The target is the acyl-CoA thioester hydrolase YbgC from Bacteria, and the sequence used here may be one domain of it.

Target sequence: MKVEPAEQSESIRPFSIRVRVYYEDTDAAGVVYYANYLKFMERARTDHLRSMGIHHGDQKSGENLAFVVVNADISYHKPARLDDELWVSSALPELGRSALVFEQQVRRDGAEGELLCSGRIRAACVYADSLKPRSLPAIMRVSKESN

Starting binder, a 94-residue minibinder: MKITIKVKIKYNGKEYPGSKTFDKDEEITLSASLSPYIDEDGKIKYSFELRFDDDEAIKIAIDTNGKPLNLSEYTKLLIEILESLTIEVEEVEE

The two are predicted to dock like this:
Amino acid sequence: MKVEPAEQSESIRPFSIRVRVYYEDTDAAGVVYYANYLKFMERARTDHLRSMGIHHGDQKSGENLAFVVVNADISYHKPARLDDELWVSSALPELGRSALVFEQQVRRDGAEGELLCSGRIRAACVYADSLKPRSLPAIMRVSKESN
Amino acid sequence: MKITIKVKIKYNGKEYPGSKTFDKDEEITLSASLSPYIDEDGKIKYSFELRFDDDEAIKIAIDTNGKPLNLSEYTKLLIEILESLTIEVEEVEE
């Protein structure tokens, strides 16, 4: 399905990916290891940035850019189990000049499903070699400046 | 009836246990955070914390040799710590 462009003030569906829980994700009781939620969330963040034109491999040679984590909090509400289909969201509610915040949810079966895990990560954009603050990549800043 | 939830993390060859006793029907949220701080020598370090709701269960001070972690390194560190997490639930005799 093609997503229609929308005005900045209209609702924008959060970026998401779907993840099926396999045996390798779970302990002997069929419950997802807590560390694996972080892996699912990281995939969602990576794909989210890719959808904005930001690729890890494309940034390594010319950008001198890194994101330093200022804070991360993860909360585990209810277990995901073998064979669950997970909706893993990634939203960027805060995009500053040099910093961003990811907010992420893991839900069973879809965006309206049971909340299993939630996370919030605040990161600062820095020059990779000096760790001094720098502006976010231009493609991320364009949407912010136009409003 | 009460239950005791015991958690354990193994990190850098050390074991970090934690536990708390709850009423059987209590809903408990397990939360993890990893946050930088500046130590007494002015070097950046990280504090990992695992909590039952707002109560600390495990706290680990992590030395990154004075270097802040980027987003990828932060994620890998959290995964490394949490991959060892074990949880046991025991009934408490009255």

The structures described here are computed models, and whether each change helped, hurt or made no difference was also decided by computation, not by experiment.

The first mutant carried L71V. Leu71 sat on the binder's helix, where its backbone hydrogen-bonded with the target's Phe67 and its side chain lay against Phe67 and Val69, two residues on a target strand. The change is predicted to be harmful, so the starting design remained the incumbent. Val71 kept the backbone hydrogen bond and the contact with Phe67 but no longer reached Val69. Nearby, the binder's Leu69 lost its backbone hydrogen bond with Val69, and Thr75 lost its hydrogen bond to the target's Arg45. A likely reason is size: valine is the shorter side chain and covers less nonpolar surface.

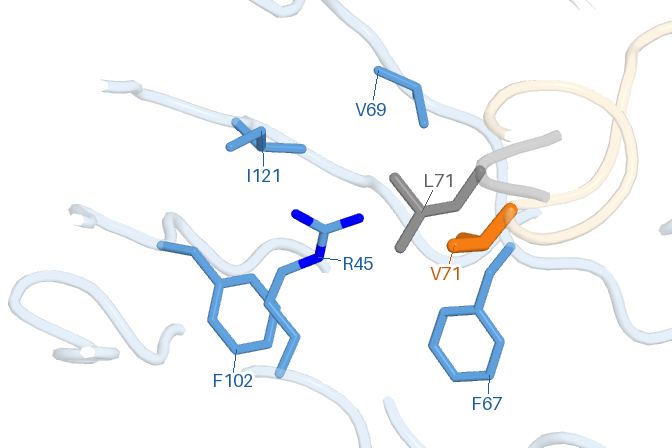
L71V, with the old side chain in gray, the new one in orange and the target's Arg45, Phe67, Val69, Phe102 and Ile121 in blue. Throughout, dashed lines are the polar contacts of just the one model drawn; a bond that most other predictions lack is treated as absent in the text.

Next came L82K, further along the same helix. Leu82 rested on Ala35 of a target helix. The mutant is predicted to bind far worse, and the incumbent was kept. In the model, Lys82 actually touched more of the target than leucine had, reaching Ala35, Leu38 and Tyr76. The number of neighbors therefore cannot account for the result. Their character may: lysine brings a positive charge to a largely nonpolar patch, where it probably pays a cost that leucine does not.

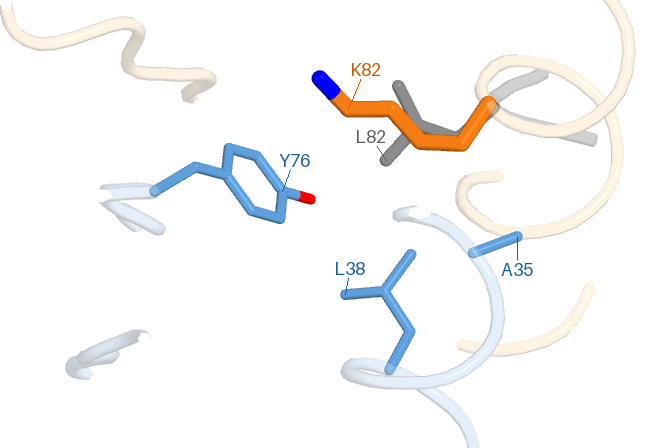
L82K, shown with the target's Ala35, Leu38 and Tyr76.

The third mutant tested T75Y. Thr75, also on the binder's helix, leaned on the target's Glu42 and hydrogen-bonded to Arg45, both on a target helix. The change is predicted to be damaging, and it was not carried forward. Yet Tyr75 kept both of those partners, added contacts with Leu38 and Ile121, and made a side-chain hydrogen bond to the backbone of Leu38. Judged by contacts alone, this should have looked like a gain. The contacts do not explain the loss, which is a useful reminder that a longer list of neighbors is not the same as a better interface.

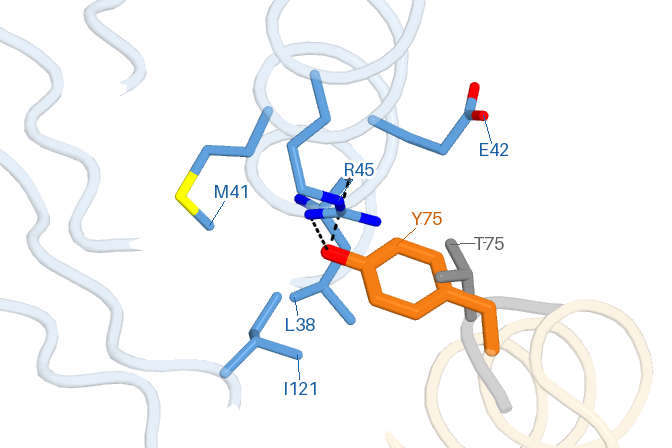
T75Y, shown with the target's Leu38, Met41, Glu42, Arg45 and Ile121.

I87G moved to the binder's final strand, where Ile87 lay against the target's Tyr34. Stripping away that side chain is predicted to be harmless: the mutant came out level with the incumbent and did not replace it. Gly87 had no lasting contact with the target. Elsewhere, the binder's Glu27 formed a salt bridge with the target's Lys78, and Leu30 picked up a contact with Tyr76. The isoleucine probably contributed little of its own, although those new contacts may have covered for its loss.

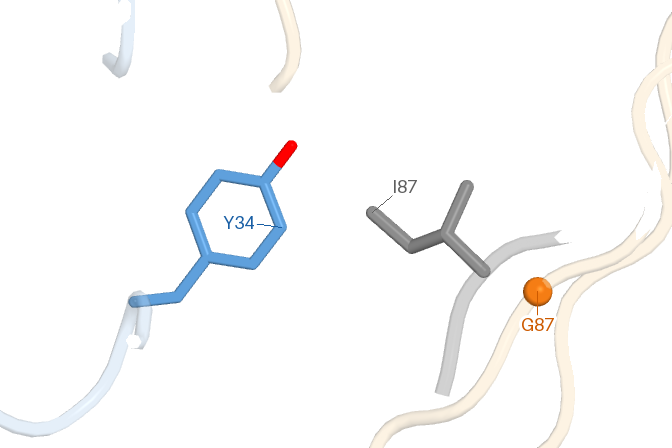
I87G, shown with the target's Tyr34.

L71R returned to helix position 71, where the incumbent's Leu71 still touched Phe67 and Val69 and hydrogen-bonded through its backbone with Phe67. This change, too, is predicted to bind worse, and the incumbent stayed. Arg71 turned to other partners: it formed a salt bridge with the target's Glu42 and both touched and hydrogen-bonded to His56. In exchange, the contacts with Phe67 and Val69 disappeared, along with the backbone hydrogen bond between the binder's Leu69 and Val69. Arg71 also lay near the target's Arg45, and two positive charges repel, which may have offset some of what the salt bridge gave.

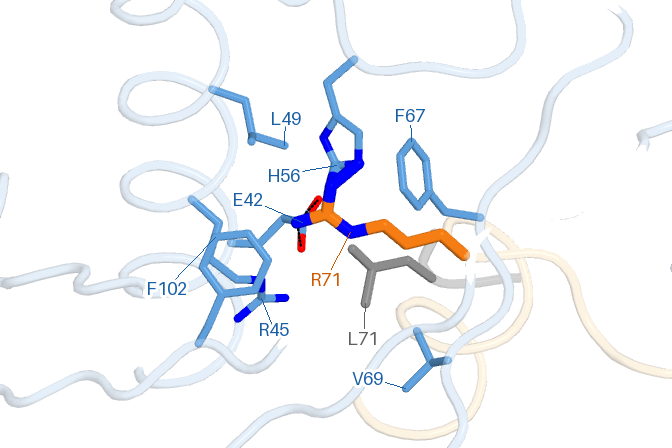
L71R, shown with the target's Glu42, Arg45, Leu49, His56, Phe67, Val69 and Phe102.

L30Y changed a residue on the binder's third strand, the one that runs alongside a target strand. Leu30 covered the target's Tyr34 and shared a backbone hydrogen bond with Tyr76. The mutant is predicted to be at a disadvantage, and leucine was retained. Tyr30 held on to everything leucine had done and also touched the side of Tyr76. The one recorded loss was at a distance, where the binder's Glu83 no longer met Ala35. That is thin evidence for a cause, so the contacts leave this result largely unexplained.

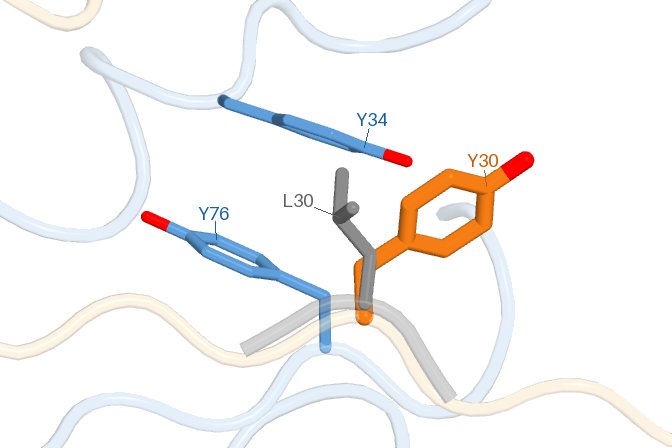
L30Y, shown with the target's Tyr34 and Tyr76.

S35N came next, on the same binder strand. Ser35 made a hydrogen bond to the target's Asn71. Here the change is predicted to be advantageous, and the S35N design became the new incumbent. Asn35 lay against Asn71, and its side chain hydrogen-bonded to the backbone of Ala72. The neighboring Leu34 gave up its own backbone hydrogen bond with Ala72, so the gain was not free. Asparagine is larger than serine and still polar, which probably let it engage more of this polar stretch of strand.

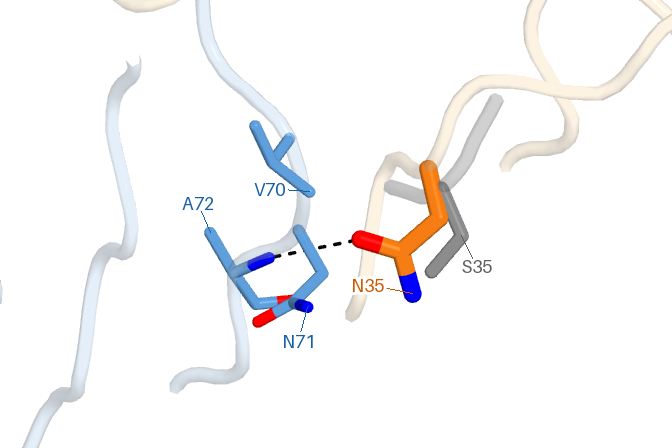
S35N, shown with the target's Val70, Asn71 and Ala72.

With Asn35 in place, L71Q tested position 71 once more. Leu71 was still in contact with Phe67 and Val69, with its backbone bonded to Phe67. The mutant is predicted to bind far worse, and the incumbent was unchanged. Gln71 kept the backbone hydrogen bond and the contact with Val69, but lost its packing against Phe67. The side-chain hydrogen bond from Asn35 to the backbone of Ala72 also went. Glutamine is similar in length to leucine but polar, so the likely problem is a polar group placed among nonpolar neighbors with no new partner to satisfy it.

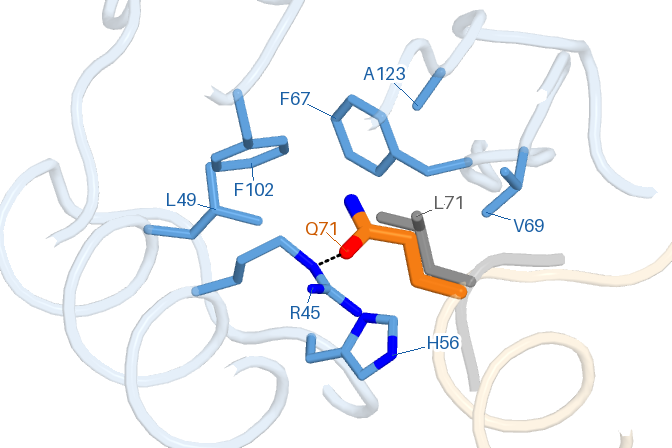
L71Q, shown with the target's Arg45, Leu49, His56, Phe67, Val69, Phe102 and Ala123.

E27Q changed a loop residue at the edge of the interface. Glu27 made only a glancing contact with the target's Lys78. Even so, the change is predicted to be harmful, and glutamate stayed. Gln27 had no steady contact with the target, and the binder's Leu71 lost its touch on Val69. Glutamine is close to glutamate in size but carries no charge, so the design may have lost a favorable attraction to the positive Lys78.

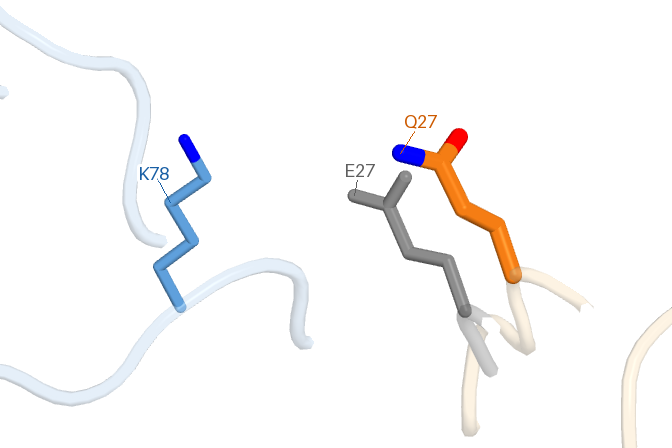
E27Q, shown with the target's Lys78.

L82A then shortened the helix residue that rested on the target's Ala35. The mutant is predicted to bind worse, and the incumbent held its place. Ala82 still touched Ala35, and no other contact was listed as gained or lost. The inference is again one of size: alanine is nonpolar like leucine, but much smaller, so it probably fills less of the space beside the target helix.

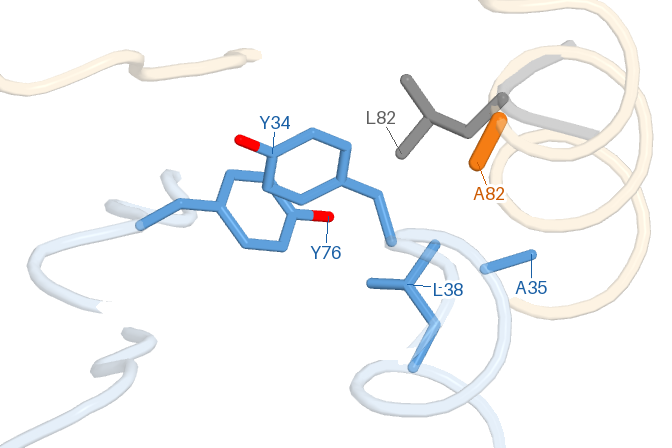
L82A, shown with the target's Tyr34, Ala35, Leu38 and Tyr76.

I79V trimmed another helix residue. Ile79 sat against Leu38 and Lys39 on the target's helix. This change is predicted to be tolerated, with no real difference from the incumbent, so isoleucine was kept. Val79 met the same two residues. Valine is only slightly smaller than isoleucine and equally nonpolar, which probably explains why so little changed.

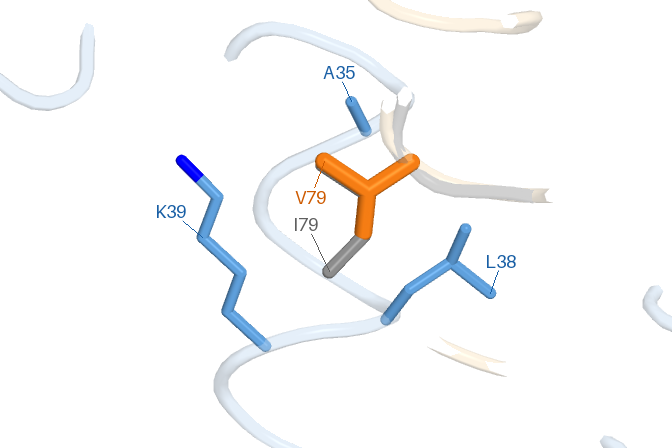
I79V, shown with the target's Ala35, Leu38 and Lys39.

L82K was then tried a second time, now in the design carrying Asn35. As before, Leu82 covered Ala35. The change is again predicted to be strongly damaging, and leucine remained. This time the model did not settle on a reliable placement for the mutant, so its contacts cannot be read. The agreement between the two backgrounds still strengthens the earlier inference that a positive charge is poorly suited to this nonpolar spot.

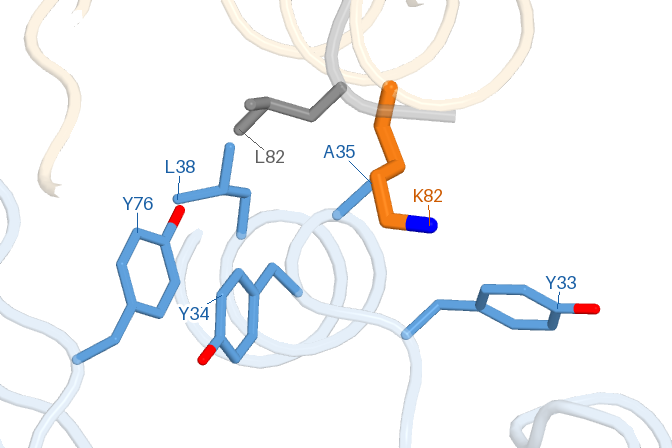
L82K in the design carrying Asn35, shown with the target's Tyr33, Tyr34, Ala35, Leu38 and Tyr76.

Y74F removed a single hydroxyl group. Tyr74, on the binder's helix, lay against the target's Val69 and Ala72. The mutant is predicted to bind about as well as the incumbent, which was therefore kept. Phe74 held both contacts. Around it, Leu34 regained its backbone hydrogen bond with Ala72 while Asn35 lost its contacts with Asn71 and Ala72. The aromatic ring seems to do most of the work here, since the hydroxyl had no recorded hydrogen bond to the target.

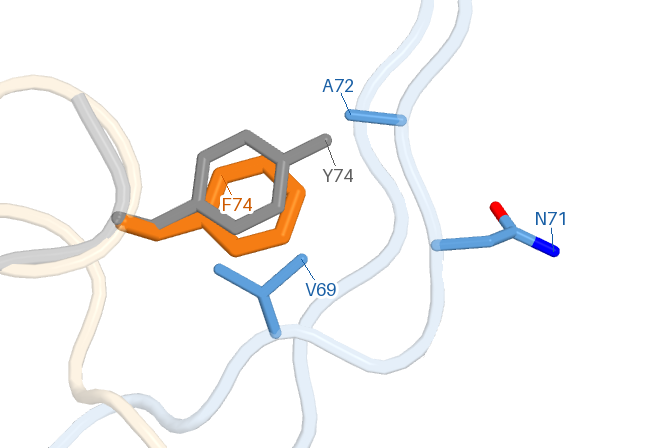
Y74F, shown with the target's Val69, Asn71 and Ala72.

P36M changed the strand residue next to Asn35. Pro36 touched the target's Val70 but made no hydrogen bond to it. The change is predicted to be helpful, and the design with both S35N and P36M became the incumbent. Met36 kept the contact with Val70 and added a backbone hydrogen bond with it. Leu34 recovered its backbone hydrogen bond with Ala72, the side chain of Tyr46 bonded to the backbone of Val69, and Tyr74 reached Ile121. Against that, Asn35 lost its hydrogen bond to Ala72, and Leu71 its contact with Val69. Proline has less backbone hydrogen-bonding capacity than other residues, so replacing it probably let the two strands pair more fully.

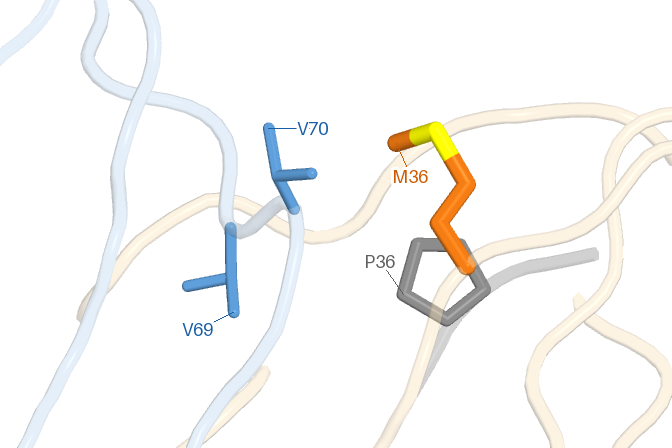
P36M, shown with the target's Val69 and Val70.

N35S put the original serine back, this time beside Met36. Asn35 was now only resting against the target's Asn71. The reversal is predicted to be harmless, with the two versions level, and Asn35 was kept. Ser35 hydrogen-bonded to Asn71, as it had in the starting design. The advantage of asparagine therefore seems to depend on its surroundings. It appeared beside Pro36, when Asn35 also bonded to Ala72, and not beside Met36, when that bond was already gone.

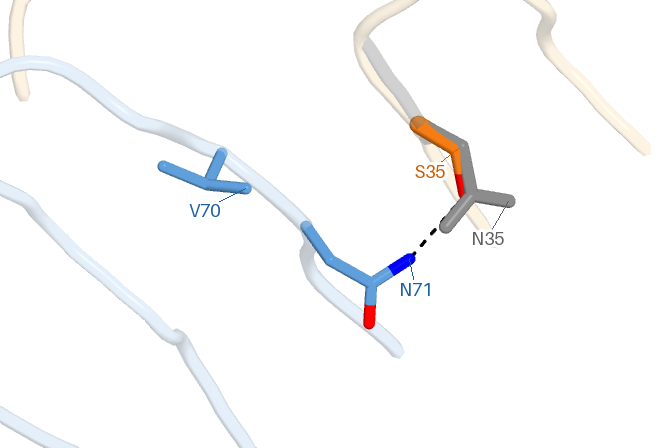
N35S, shown with the target's Val70 and Asn71.

E83N altered a residue near the end of the binder's helix. Glu83 touched the target's Ala35 and formed a salt bridge with Lys39. Losing it is predicted to be tolerated, and the incumbent did not change. Asn83 had only a faint contact with Ala35, and being uncharged it could not keep the salt bridge. Meanwhile, Glu27 formed a salt bridge with Lys78, which may have made up the difference.

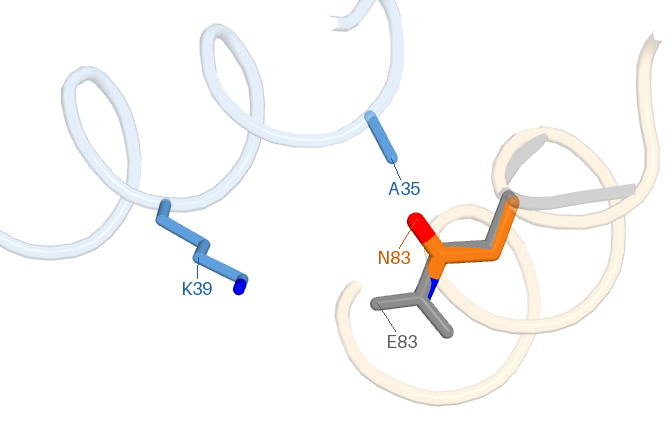
E83N, shown with the target's Ala35 and Lys39.

T75N revisited the residue that leaned on Glu42 and hydrogen-bonded to Arg45. The mutant is predicted to bind neither better nor worse, so threonine stayed. Asn75 kept both interactions. Both side chains are compact and polar, which probably makes them interchangeable here.

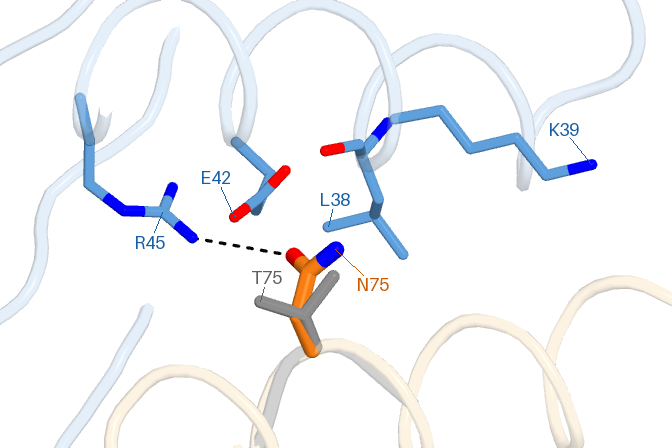
T75N, shown with the target's Leu38, Lys39, Glu42 and Arg45.

The best design was therefore the one carrying S35N + P36M, predicted to bind far better than the starting design.

Final binder: MKITIKVKIKYNGKEYPGSKTFDKDEEITLSASLNMYIDEDGKIKYSFELRFDDDEAIKIAIDTNGKPLNLSEYTKLLIEILESLTIEVEEVEE

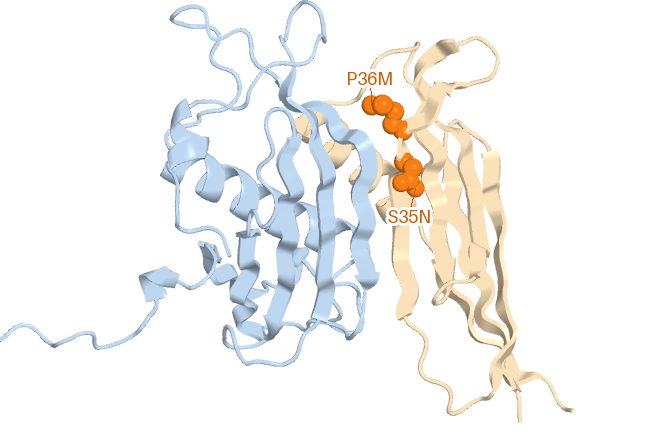
The whole final complex, with the target in pale blue, the binder in pale orange and the side chains that differ from the start as orange spheres.

What do the predictions favor in a binder for this target? First, a strand that pairs with the target strand running from Val70 to Tyr76. Binder residues 30 to 36 do this, largely through their backbones. At position 36, methionine is favored over proline, probably because it allows another backbone hydrogen bond. At position 35, a small polar residue suits Asn71; asparagine was better than serine beside Pro36, but equal to it beside Met36. At position 30, leucine is favored over tyrosine, for reasons the contacts do not make clear.

Second, they favor a helix with a nonpolar face. Position 71 wants leucine, facing Phe67 and its neighbors: the shorter valine, the charged arginine and the polar glutamine were all predicted to be worse. Position 82 also wants leucine, beside Ala35. Alanine was worse there, and lysine far worse in both designs where it was tried. Position 79 accepts either isoleucine or valine against Leu38 and Lys39, and position 74 needs an aromatic ring more than a hydroxyl. Position 75 suits a compact polar residue near Glu42 and Arg45, with threonine and asparagine equal and tyrosine worse.

Third, charge at the rim deserves care. Glutamate at position 27, near Lys78, is worth keeping, whereas the salt bridge from position 83 to Lys39 appears dispensable, as does the side chain at position 87 beside Tyr34.

The main things to avoid are charged or polar side chains in the nonpolar helix contacts, shortened leucines at positions 71 and 82, and the assumption that more contacts mean tighter binding. T75Y, L30Y and the first L82K all gained contacts and were still predicted to be worse.